# Nanobody substitutions against a Dehalococcoidia PepSY domain-containing protein

Target, a PepSY domain-containing protein from Dehalococcoidia (possibly one domain of it): MATAYDMGQEVLIKTVSEKGLSVREAAIRPYSGHTGMISDYHWIEPPSGQIFYLYTVRIGDTSKEIVLYEDEIEAVY

Starting nanobody, numbered sequentially: QVQLQESGGGLVQAGGSLRLSCAASGRTFNLYDVGWFRQAPGKEREFVAAVLVLNGNTYNADSVKGRFTISRDNAKNTVSLQMNSLKPEDTAVYYCAAGPLENLSDEDFSYWGQGTQVTVSS

The two are predicted to dock like this:
């Protein structure tokens, strides 16, 4: 099964809404607009049956890693 | 495919402390946001505390701020709730929950433990 992103691929962390931020969106906002590198990928299967794909992203020029959903990042070409 | 098991509940006098632990089966526990909820008889289940996987931030309900501390230990694959300065109104069944978190709502959490009873006597 092919993932949307490869190990070591550079990705851009998408911007979040500026109003009505959820708890998750507020946690993402400091990283919005930064680039990072895929250092690991995962999937989870909640009881609802919807599979969620997650990526560990190492942020830019730091050693900081965060875990983001597939739809919270995009490719940088 | 995640099973959660709470431990550490029991009977304690007011002013005392307990430490609850939530252990998970499966290698994916460190990929989930984890929260503690509690439910007293005849009351709705209420949020107590949560820790996010994204950045490690923690959140506490106002009713327990300054008294309860949630912590995650990825090496031990556990999340703990340190409960200090316990009051009779903290008496409840405490549940560990895990899932992708959008907000601090029980509707966000996909997996739930069976619960552990905490009883605080006056």
């Amino acid at each position: 099964m092919a993932t949307a992103y490869d190990m070591g691929q550079e990705v851009l962390i998408k911007t979040v809404s500026e109003k009505g931020l959820s708890v998750r969106e507020a946690a993402i906002r400091p990283y919005s607009g930064h680039t990072g590198m895929i250092s690991d990928y995962h999937w989870i299967e909640p009881p609802s049956g919807q599979i969620f794909y997650l990526y560990t992203v190492r942020i830019g020029d730091t050693s900081k890693e965060i875990v983001l959903y597939e739809d919270e990042i995009e490719a940088v070409y | 495919q995640v099973q959660l098991q709470e431990s550490g509940g029991g009977l304690v006098q007011a002013g005392g402390s307990l430490r609850l632990s939530c252990a998970a089966s499966g290698r994916t526990f460190n990929l989930y946001d984890v929260g503690w909820f509690r439910q007293a008889p005849g009351k709705e289940r209420e949020f107590v505390a949560a820790v996010l996987v994204l950045n490690g931030n923690t959140y506490n309900a106002d009713s327990v701020k300054g008294r309860f501390t949630i912590s995650r230990d990825n090496a031990k694959n556990t999340v703990s709730l340190q409960m200090n300065s316990l009051k009779p109104e903290d008496t409840a069944v405490y549940y560990c929950a895990a899932g992708p978190l959008e907000n601090l709502s029980d509707e966000d959490f996909s997996y739930w433990g069976q619960g552990t009873q905490v009883t605080v006597s006056s």

All structures and binding outcomes here are computed predictions, not experimental measurements.

## Asn103Val/Tyr111His

Asn103Val/Tyr111His underperforms the starting design in silico. In that parent's CDR3, Asn103 hydrogen-bonds to the backbone of target Val23, while Tyr111 bonds to the backbone of target Glu45 and rests on Pro46 and Pro47. The mutant cannot be placed reliably, and neither substitution can be blamed alone.

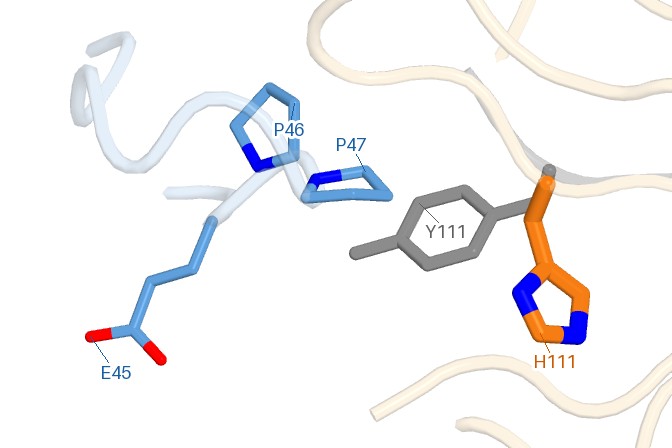
Tyr111His overlaid on the parent's pose near target Glu45, Pro46 and Pro47, with the old side chain gray, the new one orange and target residues blue. In every panel, a dashed line is a polar contact in that particular model; the description keeps to bonds found in a majority of the models.

## Tyr59Arg/Leu101Asp

Tyr59Arg/Leu101Asp is predicted to weaken binding severely. Tyr59 in CDR2 lies against target Val23, and Leu101 in CDR3 grazes target Arg24 and Tyr69. Charges may be unwelcome at these positions, though the mutant's placement is too uncertain to tell.

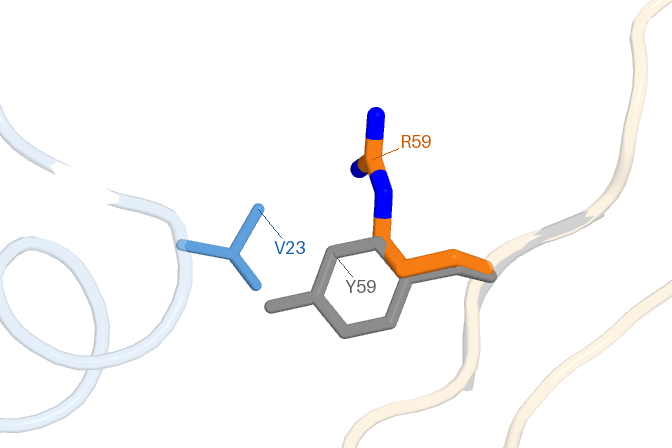
Tyr59Arg overlaid on the parent's pose beside target Val23.

## Glu102Arg

Glu102Arg is predicted to improve binding greatly, and this mutant becomes the parent. The CDR3 glutamate sits near a like charge, target Glu25. Arginine keeps the backbone hydrogen bonds to target Val23 and Arg24, lies along Tyr69 and forms a salt bridge with Asp71. Trading repulsion for attraction probably explains the gain.

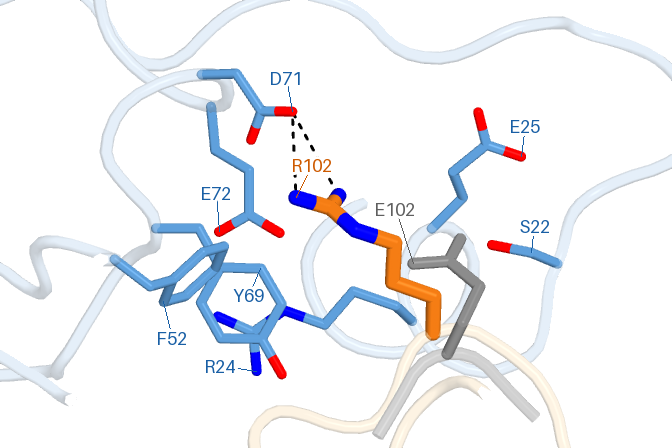
Glu102Arg among target Arg24, Glu25, Tyr69 and Asp71.

## Asn103Asp/Ser110Gln

In silico, Asn103Asp/Ser110Gln underperforms the parent by a wide margin. Within CDR3, Asp103 loses most of the contact with target Ser22, while Gln110 reaches target Pro46 and Arg102 adds a salt bridge to target Glu72. These mixed changes do not explain so large a drop.

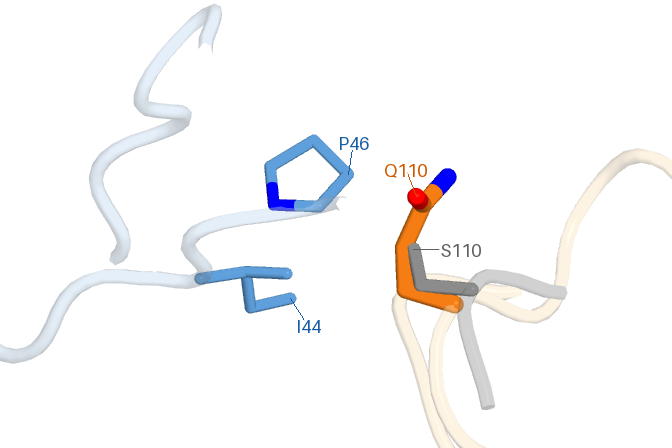
Ser110Gln beside target Ile44 and Pro46.

## Leu52Ile/Asp106Glu/Ser110Gln

Leu52Ile/Asp106Glu/Ser110Gln is predicted to strengthen binding, and all three substitutions are kept. Ile52 in CDR2 meets target Val23 as leucine does, and CDR3 position 106 makes no lasting contact in either form. Gln110 again reaches target Pro46, and binder Asn55 settles against target Ala27. The added contacts may help, but no substitution is isolated.

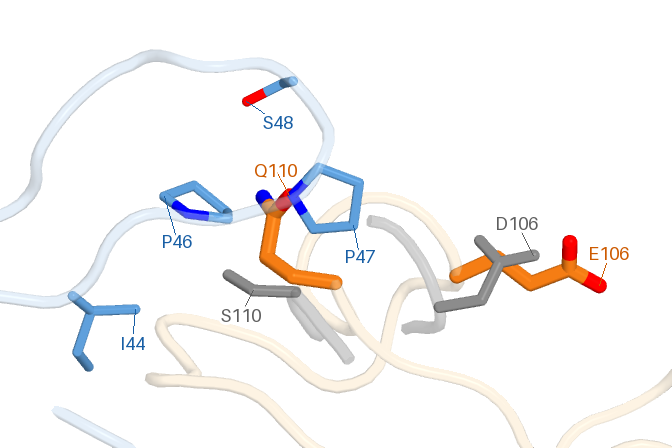
Ser110Gln and Asp106Glu, shown with target Ile44, Pro46, Pro47 and Ser48.

## Asn55Asp/Arg102Glu

Asn55Asp/Arg102Glu is predicted to impair binding. Asp55 in CDR2 exchanges its contact with target Ala27 for a hydrogen bond to target Tyr31 and a salt bridge with Lys64. Binder Glu102, however, gives up target Tyr69 and Asp71 and again lies near Glu25. That reversal probably outweighs the new polar bonds.

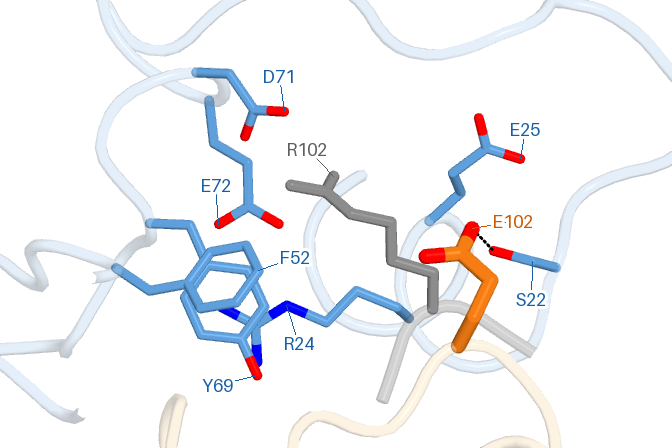
Arg102Glu among target Ser22, Glu25, Tyr69 and Asp71.

## Leu31Tyr/Tyr59Phe/Leu101Phe

The Leu31Tyr/Tyr59Phe/Leu101Phe mutant markedly underperforms in silico. Tyr31 in CDR1 adds a hydrogen bond to target His42, and binder Phe59 and Phe101 both touch target Val23. Elsewhere, binder Asn55 leaves target Ala27, and binder Arg102 loses its backbone bond to Val23. The larger rings may shift the loops, so that new contacts come at the expense of old ones.

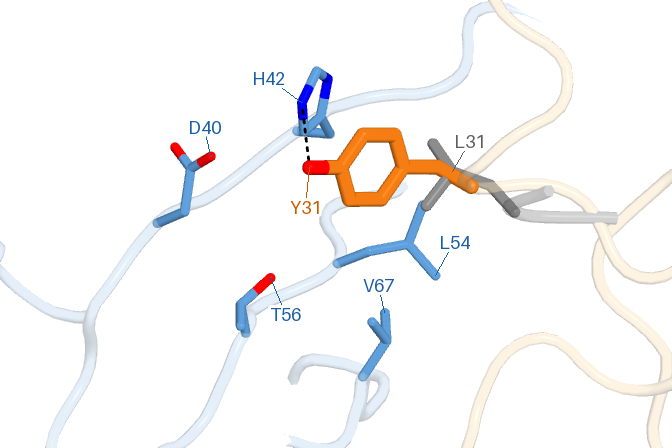
Leu31Tyr near target His42, Leu54 and Val67.

## Arg27Asp/Tyr32Trp

Arg27Asp/Tyr32Trp is predicted to weaken binding sharply. In the parent's CDR1, Arg27 leans on target Trp43 and Tyr32 on target Ile44. A short acid could forfeit the first contact and a bulky indole could crowd the second, but the mutant yields no dependable complex to check this against.

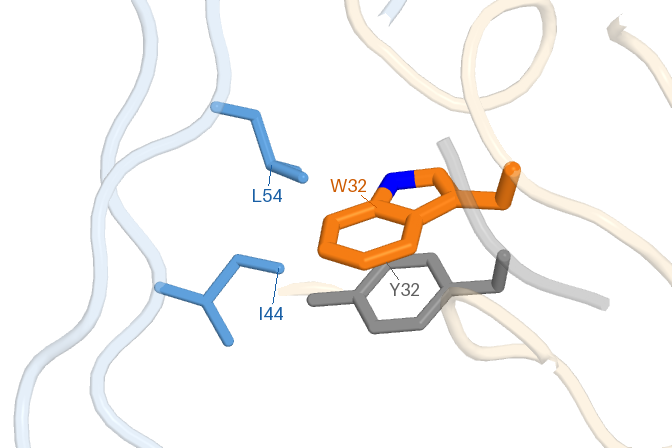
Tyr32Trp with target Ile44 and Leu54.

## Leu101Tyr

On its own, Leu101Tyr is predicted to impair binding greatly. The tyrosine reaches target Val23, but the position loses its backbone hydrogen bond to target Tyr69, and neighbouring binder Pro100 comes off target Ile44. An aromatic ring here seems to unseat CDR3, which may also contribute to the result for the Phe101 mutant, although that one retains the bond.

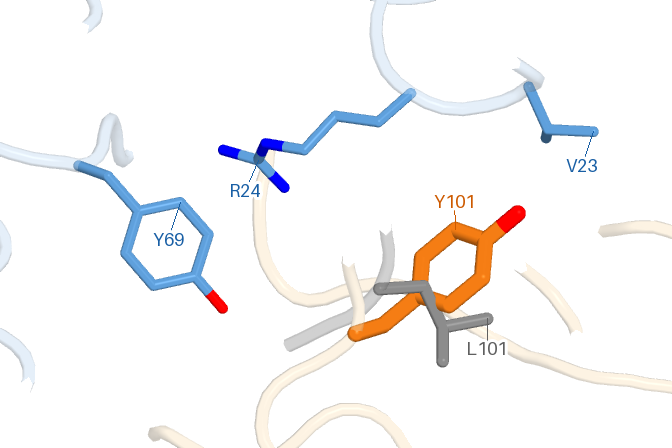
Leu101Tyr near target Val23, Arg24 and Tyr69.

## Tyr32Leu/Asn103Asp

Tyr32Leu/Asn103Asp outperforms the parent in silico and replaces it. Leu32 drops the tyrosine's contact with target Ile44, but binder Thr28 takes it up, and binder Leu31 reaches target Leu54. Asp103 only brushes target Ser22 and Val23. A better-seated CDR1 is one possible cause. Asn103Asp has now accompanied both a loss and a gain, so its own effect is unclear.

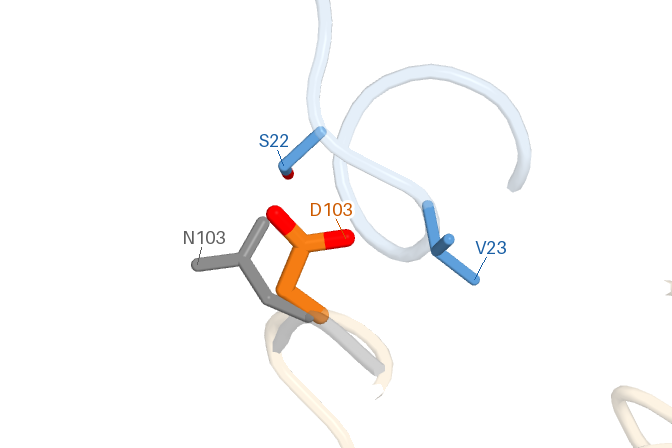
Asn103Asp beside target Ser22 and Val23.

## Leu32Gln/Leu104Gln

Leu32Gln/Leu104Gln is predicted to weaken binding substantially. In the parent, Leu32 has no stable partner, whereas Leu104 in CDR3 covers target Val23. A polar amide would plausibly suit that valine poorly, though the mutant has no trustworthy modelled arrangement.

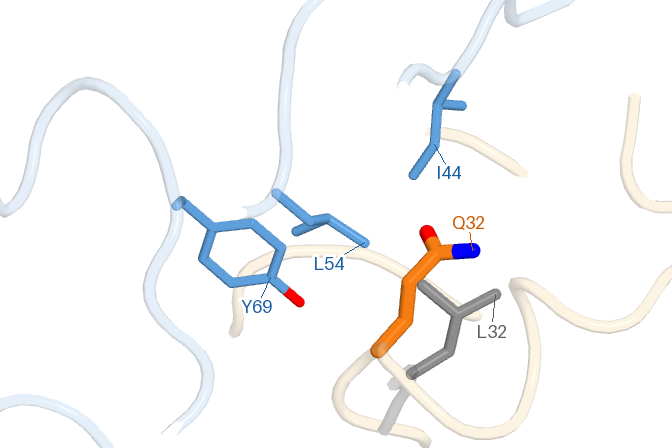
Leu32Gln with target Ile44, Leu54 and Tyr69.

## Thr28Ser/Tyr111Ala

Thr28Ser/Tyr111Ala underperforms heavily in silico. Both binder side chains shrink and disengage: position 28 from target Ile44, and position 111 from its light contact with target Ile44 and Glu45. Losing nonpolar cover around Ile44 may be the cost, despite a new hydrogen bond from binder Asp33 to target Tyr69.

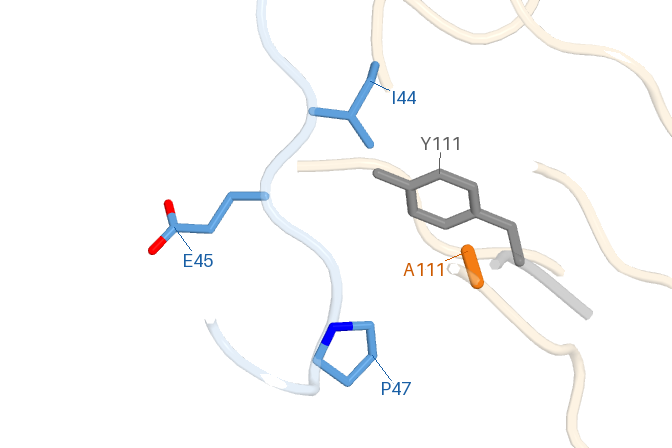
Tyr111Ala near target Ile44, Glu45 and Pro47.

## Leu101Ile/Tyr111Leu

Leu101Ile/Tyr111Leu leaves predicted binding essentially unchanged, so the parent stays. Binder Ile101 preserves the backbone bond to target Tyr69, and binder Leu111 rests on target Pro46. Medium-sized aliphatic side chains appear acceptable at both positions, at least together.

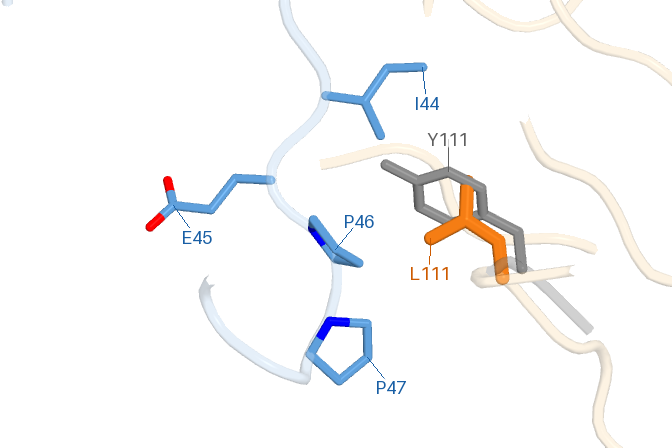
Tyr111Leu alongside target Ile44, Glu45, Pro46 and Pro47.

## Pro100Leu/Leu104Ile

Pro100Leu/Leu104Ile is predicted to improve binding and is carried forward. Leu100 in CDR3 keeps proline's contacts with target Ile44, Phe52 and Tyr69 and extends to target Leu54. Binder Ile104 stays on target Val23, whose backbone now hydrogen-bonds to binder Asp103. Fuller coverage of the hydrophobic patch is a likely contributor, but the two substitutions cannot be separated.

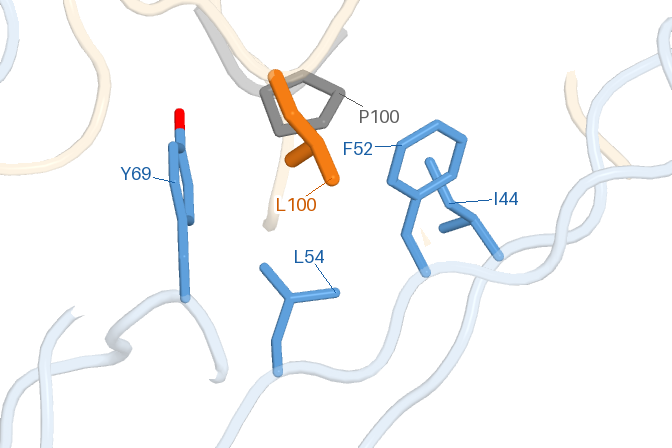
Pro100Leu against target Ile44, Phe52, Leu54 and Tyr69.

## Leu31Met

Leu31Met performs about as well as the parent in silico and is not adopted. Methionine retains the contacts with target His42 and Val67 and adds target Leu54. Binder Leu100 already touches that residue, perhaps leaving little to gain.

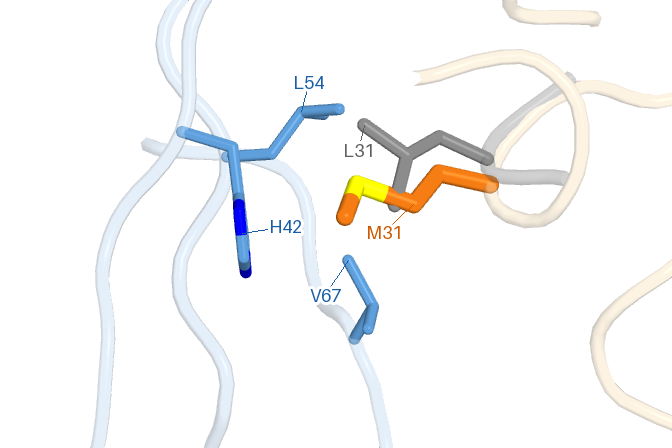
Leu31Met near target His42, Leu54 and Val67.

## Tyr59Asn/Arg102Pro

Tyr59Asn/Arg102Pro is predicted to impair binding severely. Binder Asn59 still touches target Val23, but Pro102 loses the salt bridge to target Asp71 and the backbone bonds to Ser22 and Arg24. Proline has neither a charge nor a backbone NH, which makes it the likelier cause, though the smaller side chain at 59 may contribute.

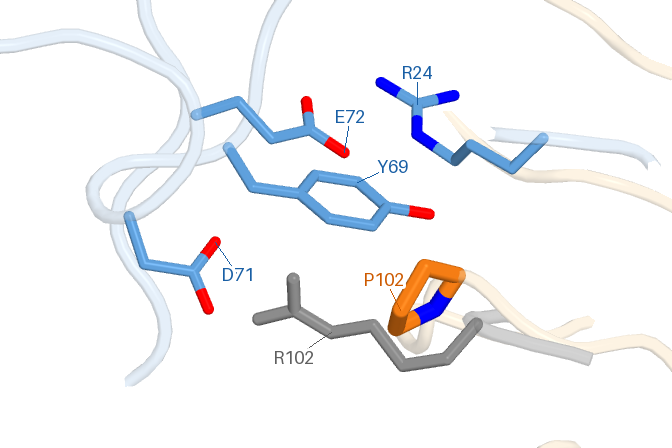
Arg102Pro with target Arg24, Tyr69, Asp71 and Glu72.

## Leu54Ile/Tyr111Glu

Leu54Ile/Tyr111Glu greatly underperforms the parent in silico. In CDR2, Ile54 holds target Ala27 and Ile66 but loses Ile28. In CDR3, Glu111 only skims target Pro46 and Pro47, and Leu100 leaves target Ile44. Poorer nonpolar contact in either loop could account for the decline.

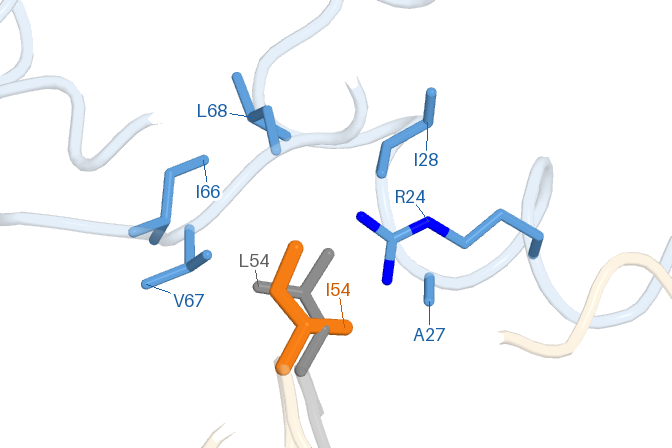
Binder Leu54Ile among target Ala27, Ile28, Ile66 and Val67.

## The final design

The best design carries Tyr32Leu/Leu52Ile/Pro100Leu/Glu102Arg/Asn103Asp/Leu104Ile/Asp106Glu/Ser110Gln. It far outperforms the starting nanobody in silico, and its interface is modelled with confidence.

Final sequence: QVQLQESGGGLVQAGGSLRLSCAASGRTFNLLDVGWFRQAPGKEREFVAAVIVLNGNTYNADSVKGRFTISRDNAKNTVSLQMNSLKPEDTAVYYCAAGLLRDISEEDFQYWGQGTQVTVSS

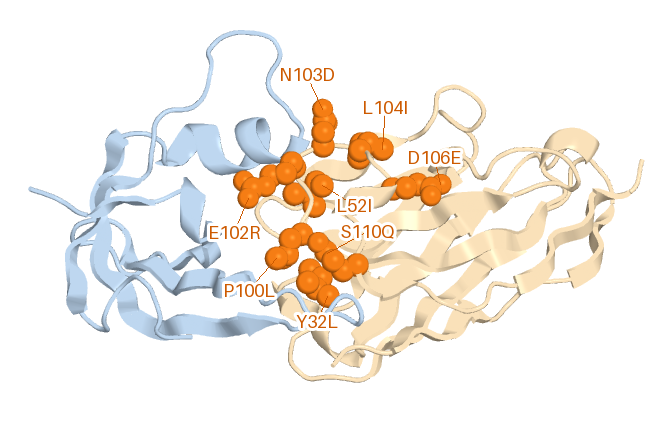
The final complex, with the target pale blue, the binder pale orange and side chains that differ from the start as orange spheres.

## What the target wants from a binder

The predictions most clearly favor arginine at binder position 102, where it pairs with target Asp71, lies on Tyr69 and bonds through its backbone to Ser22 and Arg24. This is the only gain traced to a single substitution.

Around it, they favor mostly nonpolar contacts. Binder Leu100 covers target Ile44, Phe52, Leu54 and Tyr69, with binder Thr28 and Leu32 also meeting Ile44 in the final model. Binder Ile52, Tyr59 and Ile104 surround target Val23, and binder Leu54 spans target Ala27, Ile28 and Ile66. Leucine or methionine suits position 31, leucine or isoleucine suits 101, and tyrosine or leucine suits 111, beside target Pro46.

The predictions disfavor aromatic rings at binder position 101, especially tyrosine. On the less direct evidence of combined substitutions, they also disfavor glutamate or proline at 102, charges at 59 and 101, glutamine at 104, and small or acidic side chains at 111. An extra hydrogen bond or salt bridge is a poor guide by itself, since several mutants gain one and are still predicted to bind more weakly.